# Mutating a minibinder against thymidylate kinase

The target is thymidylate kinase from Streptomyces.

Target sequence: MAWGHDEPAIARFLREVATAVEPARVTVVYVEDDPATALRRAVDREGPDWENWYLTKLAASPGTRSVHDLPSAAAHLRHETALTHRLLAATPWHVLTVNVADLDALRTAQHVRDHLAAVLGIKG

Starting binder sequence: MDSKELERLIDRILKMAAELLARAEDEDHFVFLFFRFPGRKEPRFLFGVIAGADPDDDDEDDDEAEAETRRTEERVKEAFRRFEEEIYRAFFGD

This is the structural model for those sequences.
């Protein structure tokens, strides 16, 4: 498991949400990016001092000791993304996954709108 | 897509979901926006909760149903705060 902020934390959160909203219907819009792209975006936003701190912190942590550069950090983020998908798939909820690496913001927003309207039974 | 475009996309999705829920006849529907976004000193999951109210249920006098919807939203937001804090400690912790 990557990072130690792994399956138990996500599973607990999803259970707490399920308990809080039952018996309501739920739609999750899960917005994700390509892990390498998401990390590059974070470095561009925060700068190289953040990058060095981030990688040093991961390398010092038992759950991510094998992470030592951005590619290995991206590999662990992919693992966490796959875990999140598995946990969401185990819920009875409607899940719309949107990957922003492949779409521009306008097309992504329209795509989400069309799906939400369909789920809610609203004509366009 | 850069970070500013992503933030504007998320804001647009939240506003749009609120508009759709206000038009929906399904009064007990929650829409969650869930986004993985590493950065800063904390891992970031952007989270939005929007629930529809039932305007056809005794107009404004259905205060208990609306109050329960608001309490449910608060419980979900609190669950998210605990989750975010747990991930932060696991990732950036002492």
């Amino acid at each position: 498991m990557a990072w130690g902020h792994d399956e138990p934390a996500i599973a607990r959160f999803l259970r707490e949400v399920a308990t809080a909203v039952e018996p309501a219907r739920v739609t999750v819009v899960y917005v994700e990016d390509d892990p390498a792209t998401a990390l590059r975006r974070a470095v561009d936003r925060e700068g190289p001092d953040w990058e060095n701190w981030y990688l040093t912190k991961l390398a010092a942590s038992p759950g991510t000791r094998s992470v030592h550069d951005l590619p290995s950090a991206a590999a662990h983020l992919r693992h966490e993304t796959a875990l999140t998908h598995r946990l969401l798939a185990a819920t009875p909820w409607h899940v719309l996954t949107v990957n922003v690496a492949d779409l521009d913001a306008l097309r992504t927003a329209q795509h989400v709108r069309d799906h939400l309207a369909a789920v809610l039974g609203i004509k366009g | 897509m850069d970070s500013k475009e992503l933030e504007r996309l998320i804001d647009r999705i939240l506003k749009m979901a609120a508009e759709l829920l206000a038009r929906a006849e399904d009064e007990d529907h929650f829409v969650f926006l869930f986004f993985r976004f590493p950065g800063r000193k904390e891992p970031r999951f952007l989270f939005g909760v929007i629930a529809g109210a039932d305007p056809d249920d005794d107009d404004e006098d259905d205060d208990e149903a609306e109050a329960e919807t608001r309490r449910t939203e608060e419980r979900v937001k609190e669950a998210f705060r605990r989750f975010e804090e747990e991930i932060y400690r696991a990732f950036f912790g002492d």

All structures here are computed models, and effects on binding are predicted by scoring their interfaces, not measured.

## L20Y/F32E/F91V

Binder Leu20, in the first helix, lies against target Arg113, Leu116, Ala117 and Ile122. Phe32, on the binder's first strand, covers target Val17, Val26 and Val28, while Phe91, in its second helix, touches target Trp3 and Tyr54. The mutant is far inferior by the score. No reliable binding mode emerges, plausibly in part because burying a carboxylate among valines is costly.

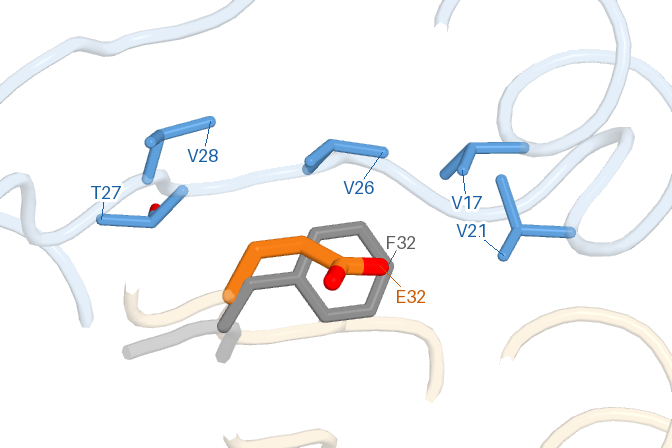
F32E near target Val17, Val26 and Val28, with the old side chain gray, the new one orange and target residues blue. Only one of the repeated predictions is pictured each time, with dashes for its possible hydrogen bonds; some don't hold up in repeat predictions, and the text doesn't count them.

## R12F/L21F/F30E

The binder's helical Arg12 and Leu21 touch target Ala109 and Leu120 respectively, and its strand residue Phe30 rests on target Val21 and Ala24. These mutations are predicted to diminish binding greatly. The complex cannot be modelled with confidence, and a charge on a nonpolar patch is again a suspect.

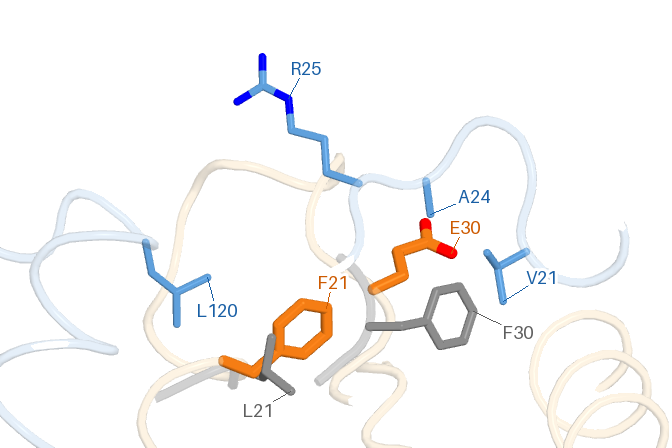
F30E and L21F with target Val21, Ala24, Arg25 and Leu120.

## F32Y/L33Q/F91Y

Binder Phe32, over the target's valines, and Phe91, against target Trp3 and Tyr54, each gain a hydroxyl. Binder Leu33, on target Val29 and Val31, becomes polar. Predicted binding is about unchanged, and the parent stays. Binder Tyr32 keeps the valines and adds target Trp93, Gln33 retains the leucine's partners, and Tyr91 shifts to hydrogen-bond with target Asp6, His76 and Glu80. Neutral polarity seems tolerable here when bulk is preserved.

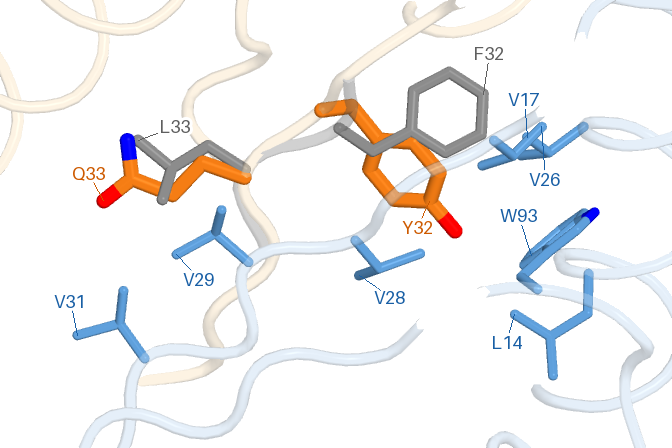
F32Y and L33Q with target Val17, Val26, Val28, Val29, Val31 and Trp93.

## L6H/F34H/F83Y

Binder Leu6 touches target Val100, the strand's Phe34 meets target Phe13 and Tyr30, and the second helix's Phe83 covers target Ala9, Ile10 and Phe13. The mutant is expected to be a weaker binder. Its Tyr83 keeps the same partners, but His6 only grazes the target and His34 loses target Phe13. Reduced hydrophobic packing is the likely cost.

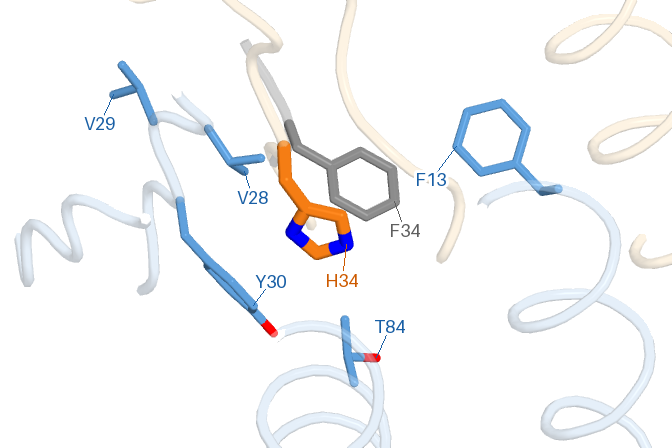
F34H beside target Phe13, Val29 and Tyr30.

## H29V/F30A/R36P

Along the binder's first strand, His29 hydrogen-bonds to target Thr27 and touches target Arg25, Val26 and Leu120. Binder Phe30 covers target Val21 and Ala24, and binder Arg36 meets target Glu80. The result is inferior by the score. Of the histidine's partners, valine keeps only Leu120, and the proline meets target Tyr30. Binder Ala30 retains its backbone hydrogen bonds without the ring's packing, suggesting that strand pairing needs side-chain support.

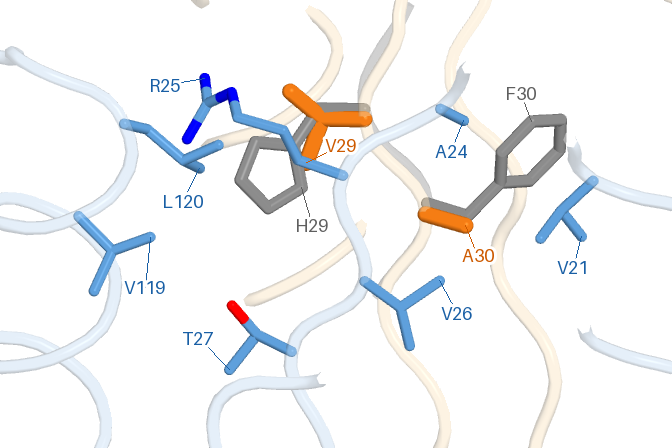
F30A and H29V with target Val21, Ala24, Thr27 and Leu120.

## F80G/F83I/E86K

In the binder's second helix, Phe80 and Phe83 press against target Phe13, and Glu86 forms a salt bridge with target Arg12. Weaker binding is predicted. None of the replacements holds a steady contact. The smaller residues probably leave the target's ring less covered, while lysine cannot pair with arginine.

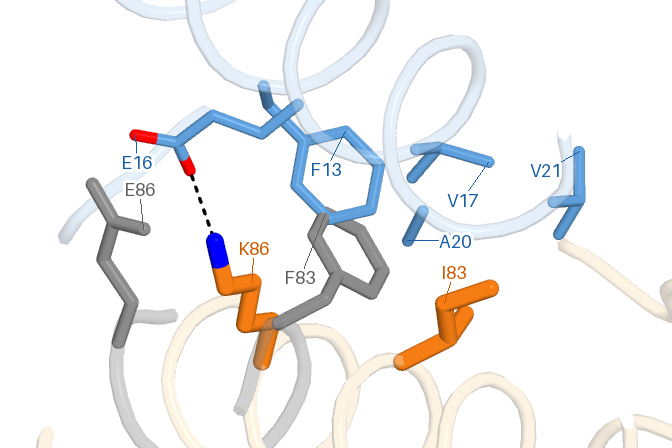
F83I and E86K, with the old binder overlaid on the new pose and target Phe13, Glu16 and Val17 drawn.

## M16W/L20W/D28M

Binder Met16 and Leu20 lie along the target helix bearing Val112, Arg113 and Leu116. The binder's loop residue Asp28 touches target Ala24 and pairs through its backbone with target Arg25. This mutant is expected to bind far more weakly. It has no dependable docked position, perhaps because the tryptophans crowd closely fitted helices.

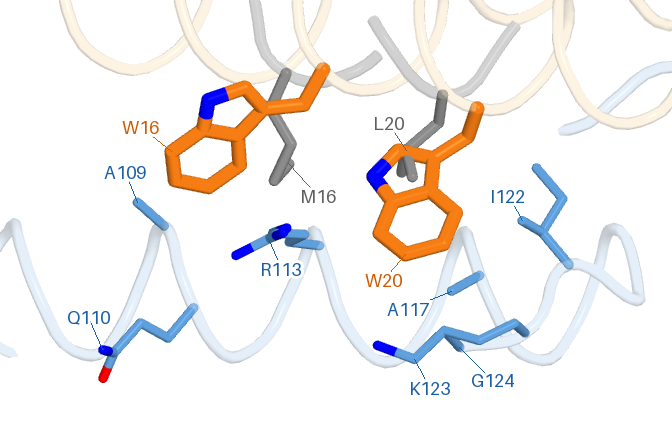
L20W and M16W near target Ala109, Arg113, Ala117 and Ile122.

## R8I/A24L/F35M

Binder Arg8, in the first helix, has no persistent partner. Ala24, in the following binder loop, touches target Leu120 and Ile122, and the strand's Phe35 touches target Val31. The mutations are predicted to boost binding, and this mutant becomes the parent. Each position keeps the same partners or lack of them, so the contacts do not explain the gain. Leucine may fill its nonpolar site better than alanine, but its effect is not isolated.

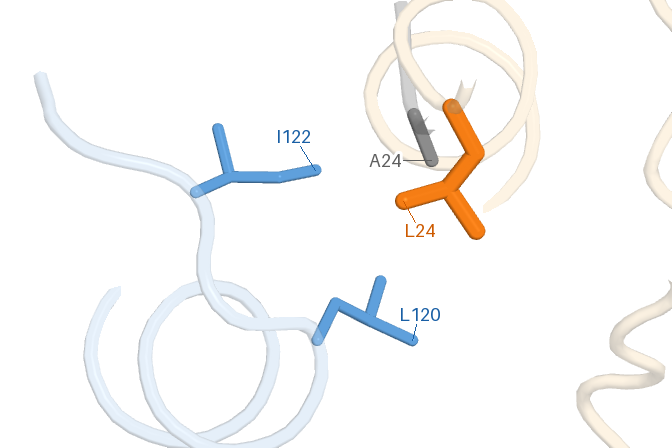
A24L against target Leu120 and Ile122.

## V31A/K41P/I87R

The binder's strand residue Val31 lightly touches target Thr27, Val29 and Leu116, and its loop residue Lys41 grazes target Trp50 and Trp53. Ile87, in its second helix, contacts target Asp6 and Ala9. By the score, the mutant is far inferior to the new parent. Binder Arg87 gains a salt bridge to target Asp6, but Pro41 makes no lasting contact, Ala31 merely brushes target Thr27, and binder His29 loses its hydrogen bond to that threonine. The valine may help seat the strand.

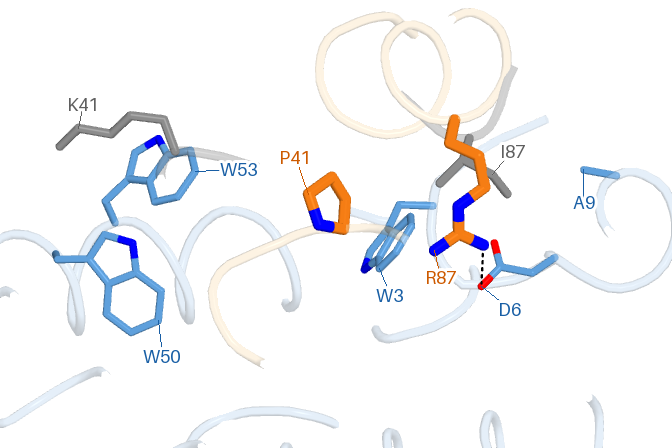
I87R and K41P with target Trp3, Asp6, Trp50 and Trp53.

## S3T/F32N/P43N

Binder Ser3 hydrogen-bonds to target Arg45, binder Phe32 covers the target's valine cluster, and Pro43, in a binder loop, has no steady partner. A large drop in binding is predicted. Threonine preserves the hydrogen bond, whereas binder Asn32 keeps only its backbone pairing. A small amide is probably a poor cover for the valines.

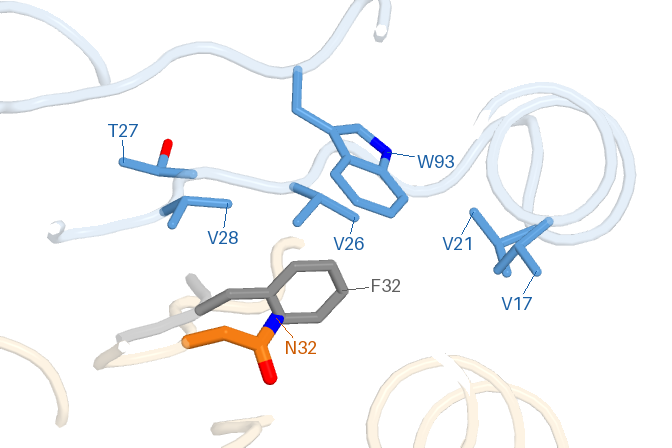
F32N facing target Val17, Val26, Val28 and Trp93.

## L20F/F30H/E42R

Binder Leu20 sits among target Arg113, Leu116, Ala117 and Ile122, and binder Phe30 on target Val21 and Ala24. The binder's loop residue Glu42 lacks a stable contact. The mutant is expected to be a much weaker binder. Its Phe20 adds target Leu120, its His30 loses target Ala24, and its Arg42 skims target Trp53. Binder Phe34 also parts from target Phe13, so the altered rings may disturb packing further along the interface.

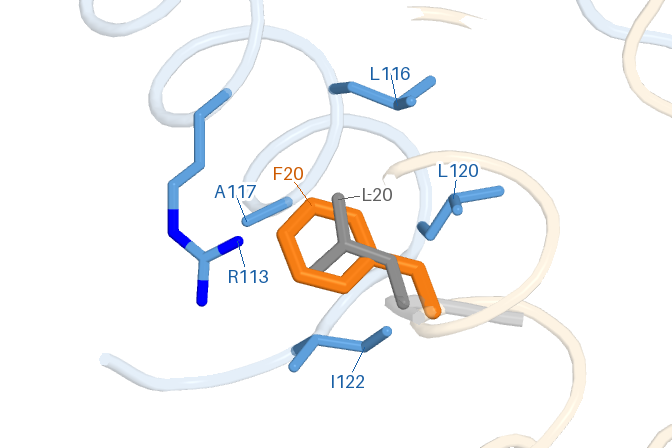
L20F among target Arg113, Leu116, Ala117, Leu120 and Ile122.

## R12Q/F34Q/R82K

Binder Arg12 touches target Ala109, binder Phe34 meets target Phe13 and Tyr30, and binder Arg82 forms a salt bridge with target Glu16. The mutations are predicted to diminish binding sharply. Binder Gln12 makes only glancing contact, Lys82 fails to keep the bridge, and Gln34 loses target Phe13. Histidine lost that same contact, which suggests that the pairing of phenyl rings matters.

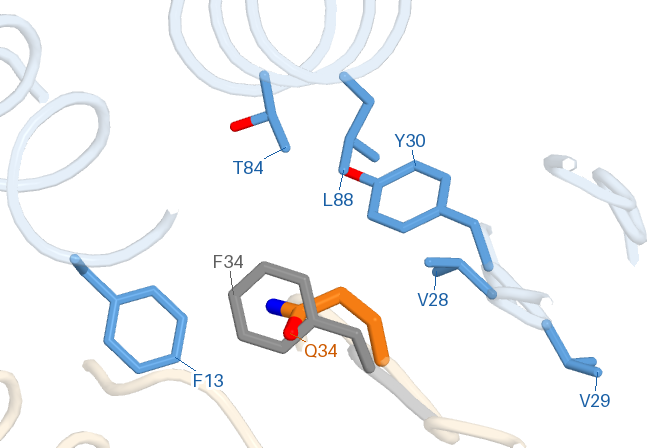
F34Q near target Phe13, Tyr30 and Thr84.

## R12L/G39W/F91D

Binder Arg12 rests on target Ala109, and the backbone of its loop residue Gly39 hydrogen-bonds to target Trp50. In this parent, Phe91 nestles among target Trp3, Trp53, Tyr54, Lys57 and Leu58. The mutant is inferior by the score. The leucine keeps target Ala109 and the tryptophan finds target Asp33, Ala38, Ala42 and Arg45, but binder Asp91 scarcely reaches the target. Leaving the aromatic pocket may outweigh the new packing.

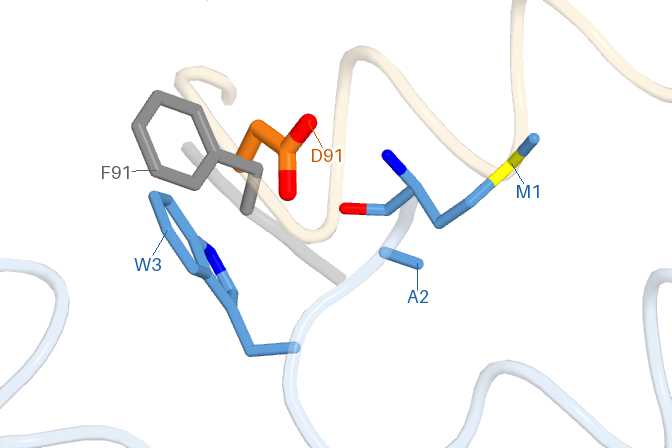
F91D near target Met1, Ala2 and Trp3, with the old binder overlaid on the new pose.

## A17P/R23N/L33K

In the binder's first helix, Ala17 brushes target Leu116, while Arg23 sits near the like charge of target Arg113, touches target Ile122 and hydrogen-bonds to the target's terminal backbone. Binder Leu33 contacts target Val31. Far weaker binding is expected, and no trustworthy complex results. Proline probably disrupts the helix, and lysine brings a charge where neutral glutamine was tolerated.

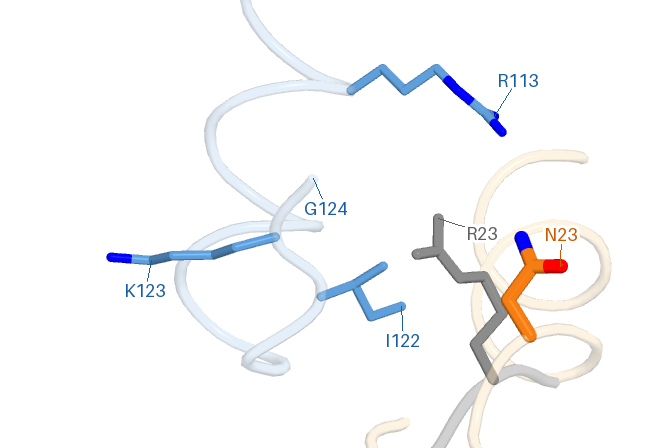
R23N with target Arg113, Ile122, Lys123 and Gly124.

## S3D/H29V/F32L

Binder Ser3 and His29 hydrogen-bond to target Arg45 and Thr27 respectively, and binder Phe32 covers the target's valines. The mutant scores about level with the parent, which is retained. Its Asp3 forms a salt bridge with target Arg45, its Val29 touches target Arg25, and its Leu32 reaches target Val26, Val28 and Trp93. Position 32 apparently needs hydrophobic bulk more than aromaticity.

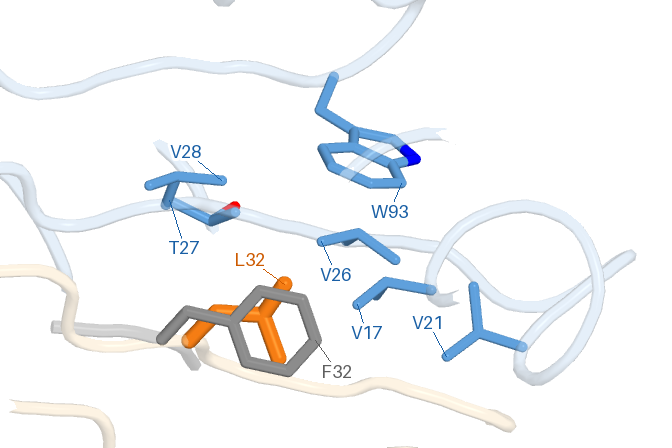
F32L with target Val17, Val26, Val28 and Trp93.

## R40P/K41P/I87R

The binder's loop residue Arg40 makes backbone hydrogen bonds to target Glu46 and Trp50. Binder Lys41 grazes target Trp50 and Trp53, and binder Ile87 touches target Asp6 and Ala9. This mutant is superior by the score and becomes the parent. Its Pro40 lies against target Ala42, Glu46 and Trp50, its Pro41 backbone bonds to that tryptophan, and its Arg87 touches target Trp3 and pairs with target Asp6. The prolines may stiffen the loop in a fitting shape. Since K41P/I87R fared badly alongside V31A, the difference lies in keeping Val31, adding Pro40, or both.

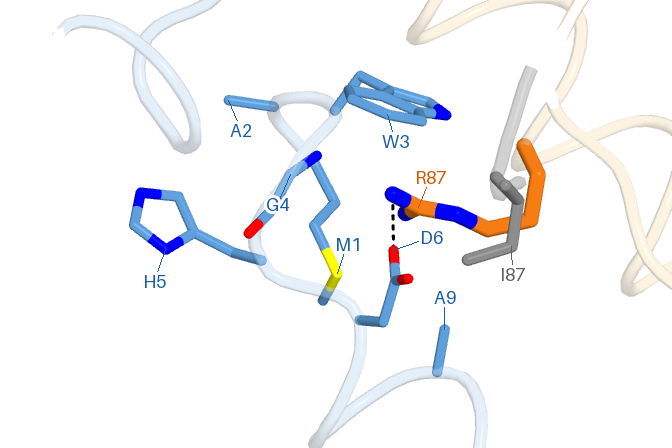
I87R beside target Trp3, Asp6 and Ala9.

## M16A/F32V/A79I

Binder Met16 now touches target Ala109 and Arg113, and binder Phe32 covers the target's valines and Trp93. Ala79, in the binder's second helix, meets target Phe13. The mutations are predicted to diminish binding. Binder Ile79 adds target Glu16 and Val17, but the new alanine keeps only target Arg113, and binder Val32 only its backbone bonds. Unlike leucine, valine seems too short to reach the cluster.

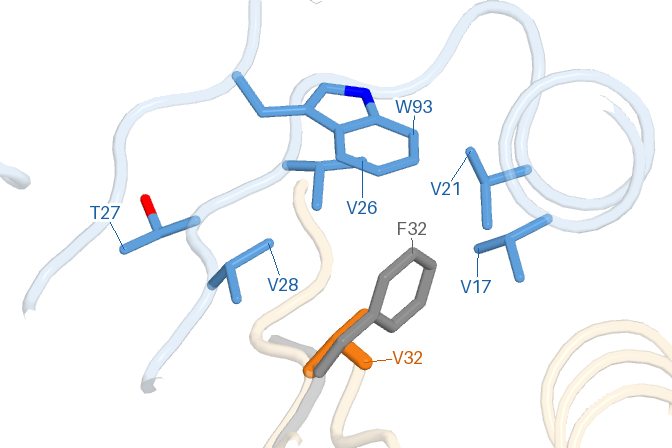
F32V opposite target Val17, Val26, Val28 and Trp93.

## The resulting design and what the target favors

The best design carries R8I/A24L/F35M and R40P/K41P/I87R. It is expected to be a far stronger binder than the starting design, and its interface is modelled with confidence.

Final binder sequence: MDSKELEILIDRILKMAAELLARLEDEDHFVFLFMRFPGPPEPRFLFGVIAGADPDDDDEDDDEAEAETRRTEERVKEAFRRFEEERYRAFFGD

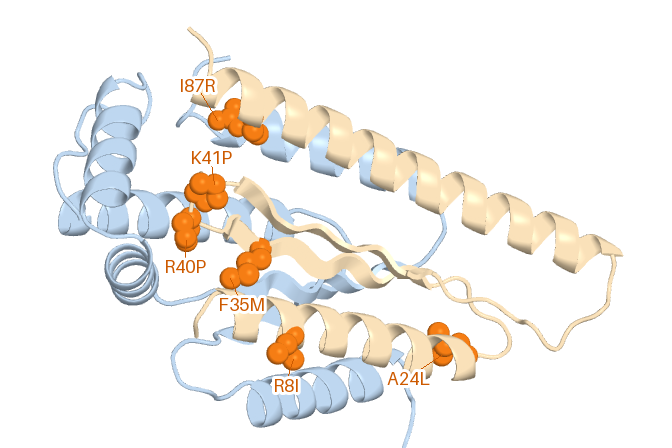
The whole final complex, with the target pale blue, the binder pale orange and side chains that differ from the start as orange spheres.

The predictions favor a binder strand that pairs with the target's backbone from Arg25 to Val31 and covers the adjacent nonpolar surface. On the binder, that means phenylalanine at 30 and 34, valine at 31, and a large, mostly nonpolar residue at 32, where phenylalanine, tyrosine and leucine all serve.

In and just beyond the binder's first helix, they favor Met16, Leu20 and Leu24 against the target's C-terminal region. In the second, they favor Phe80 and Phe83 around target Phe13, an aromatic residue at 91, and Arg82, Glu86 and Arg87 opposite target Glu16, Arg12 and Asp6. Prolines at binder positions 40 and 41 together suit the surface near target Trp50.

Because the mutations come in groups, each preference is an inference. With that caution, the predictions disfavor charges on the strand's nonpolar contacts, small or strongly polar side chains at 30, 32 and 34, aromatic rings at 20, and proline within the first helix.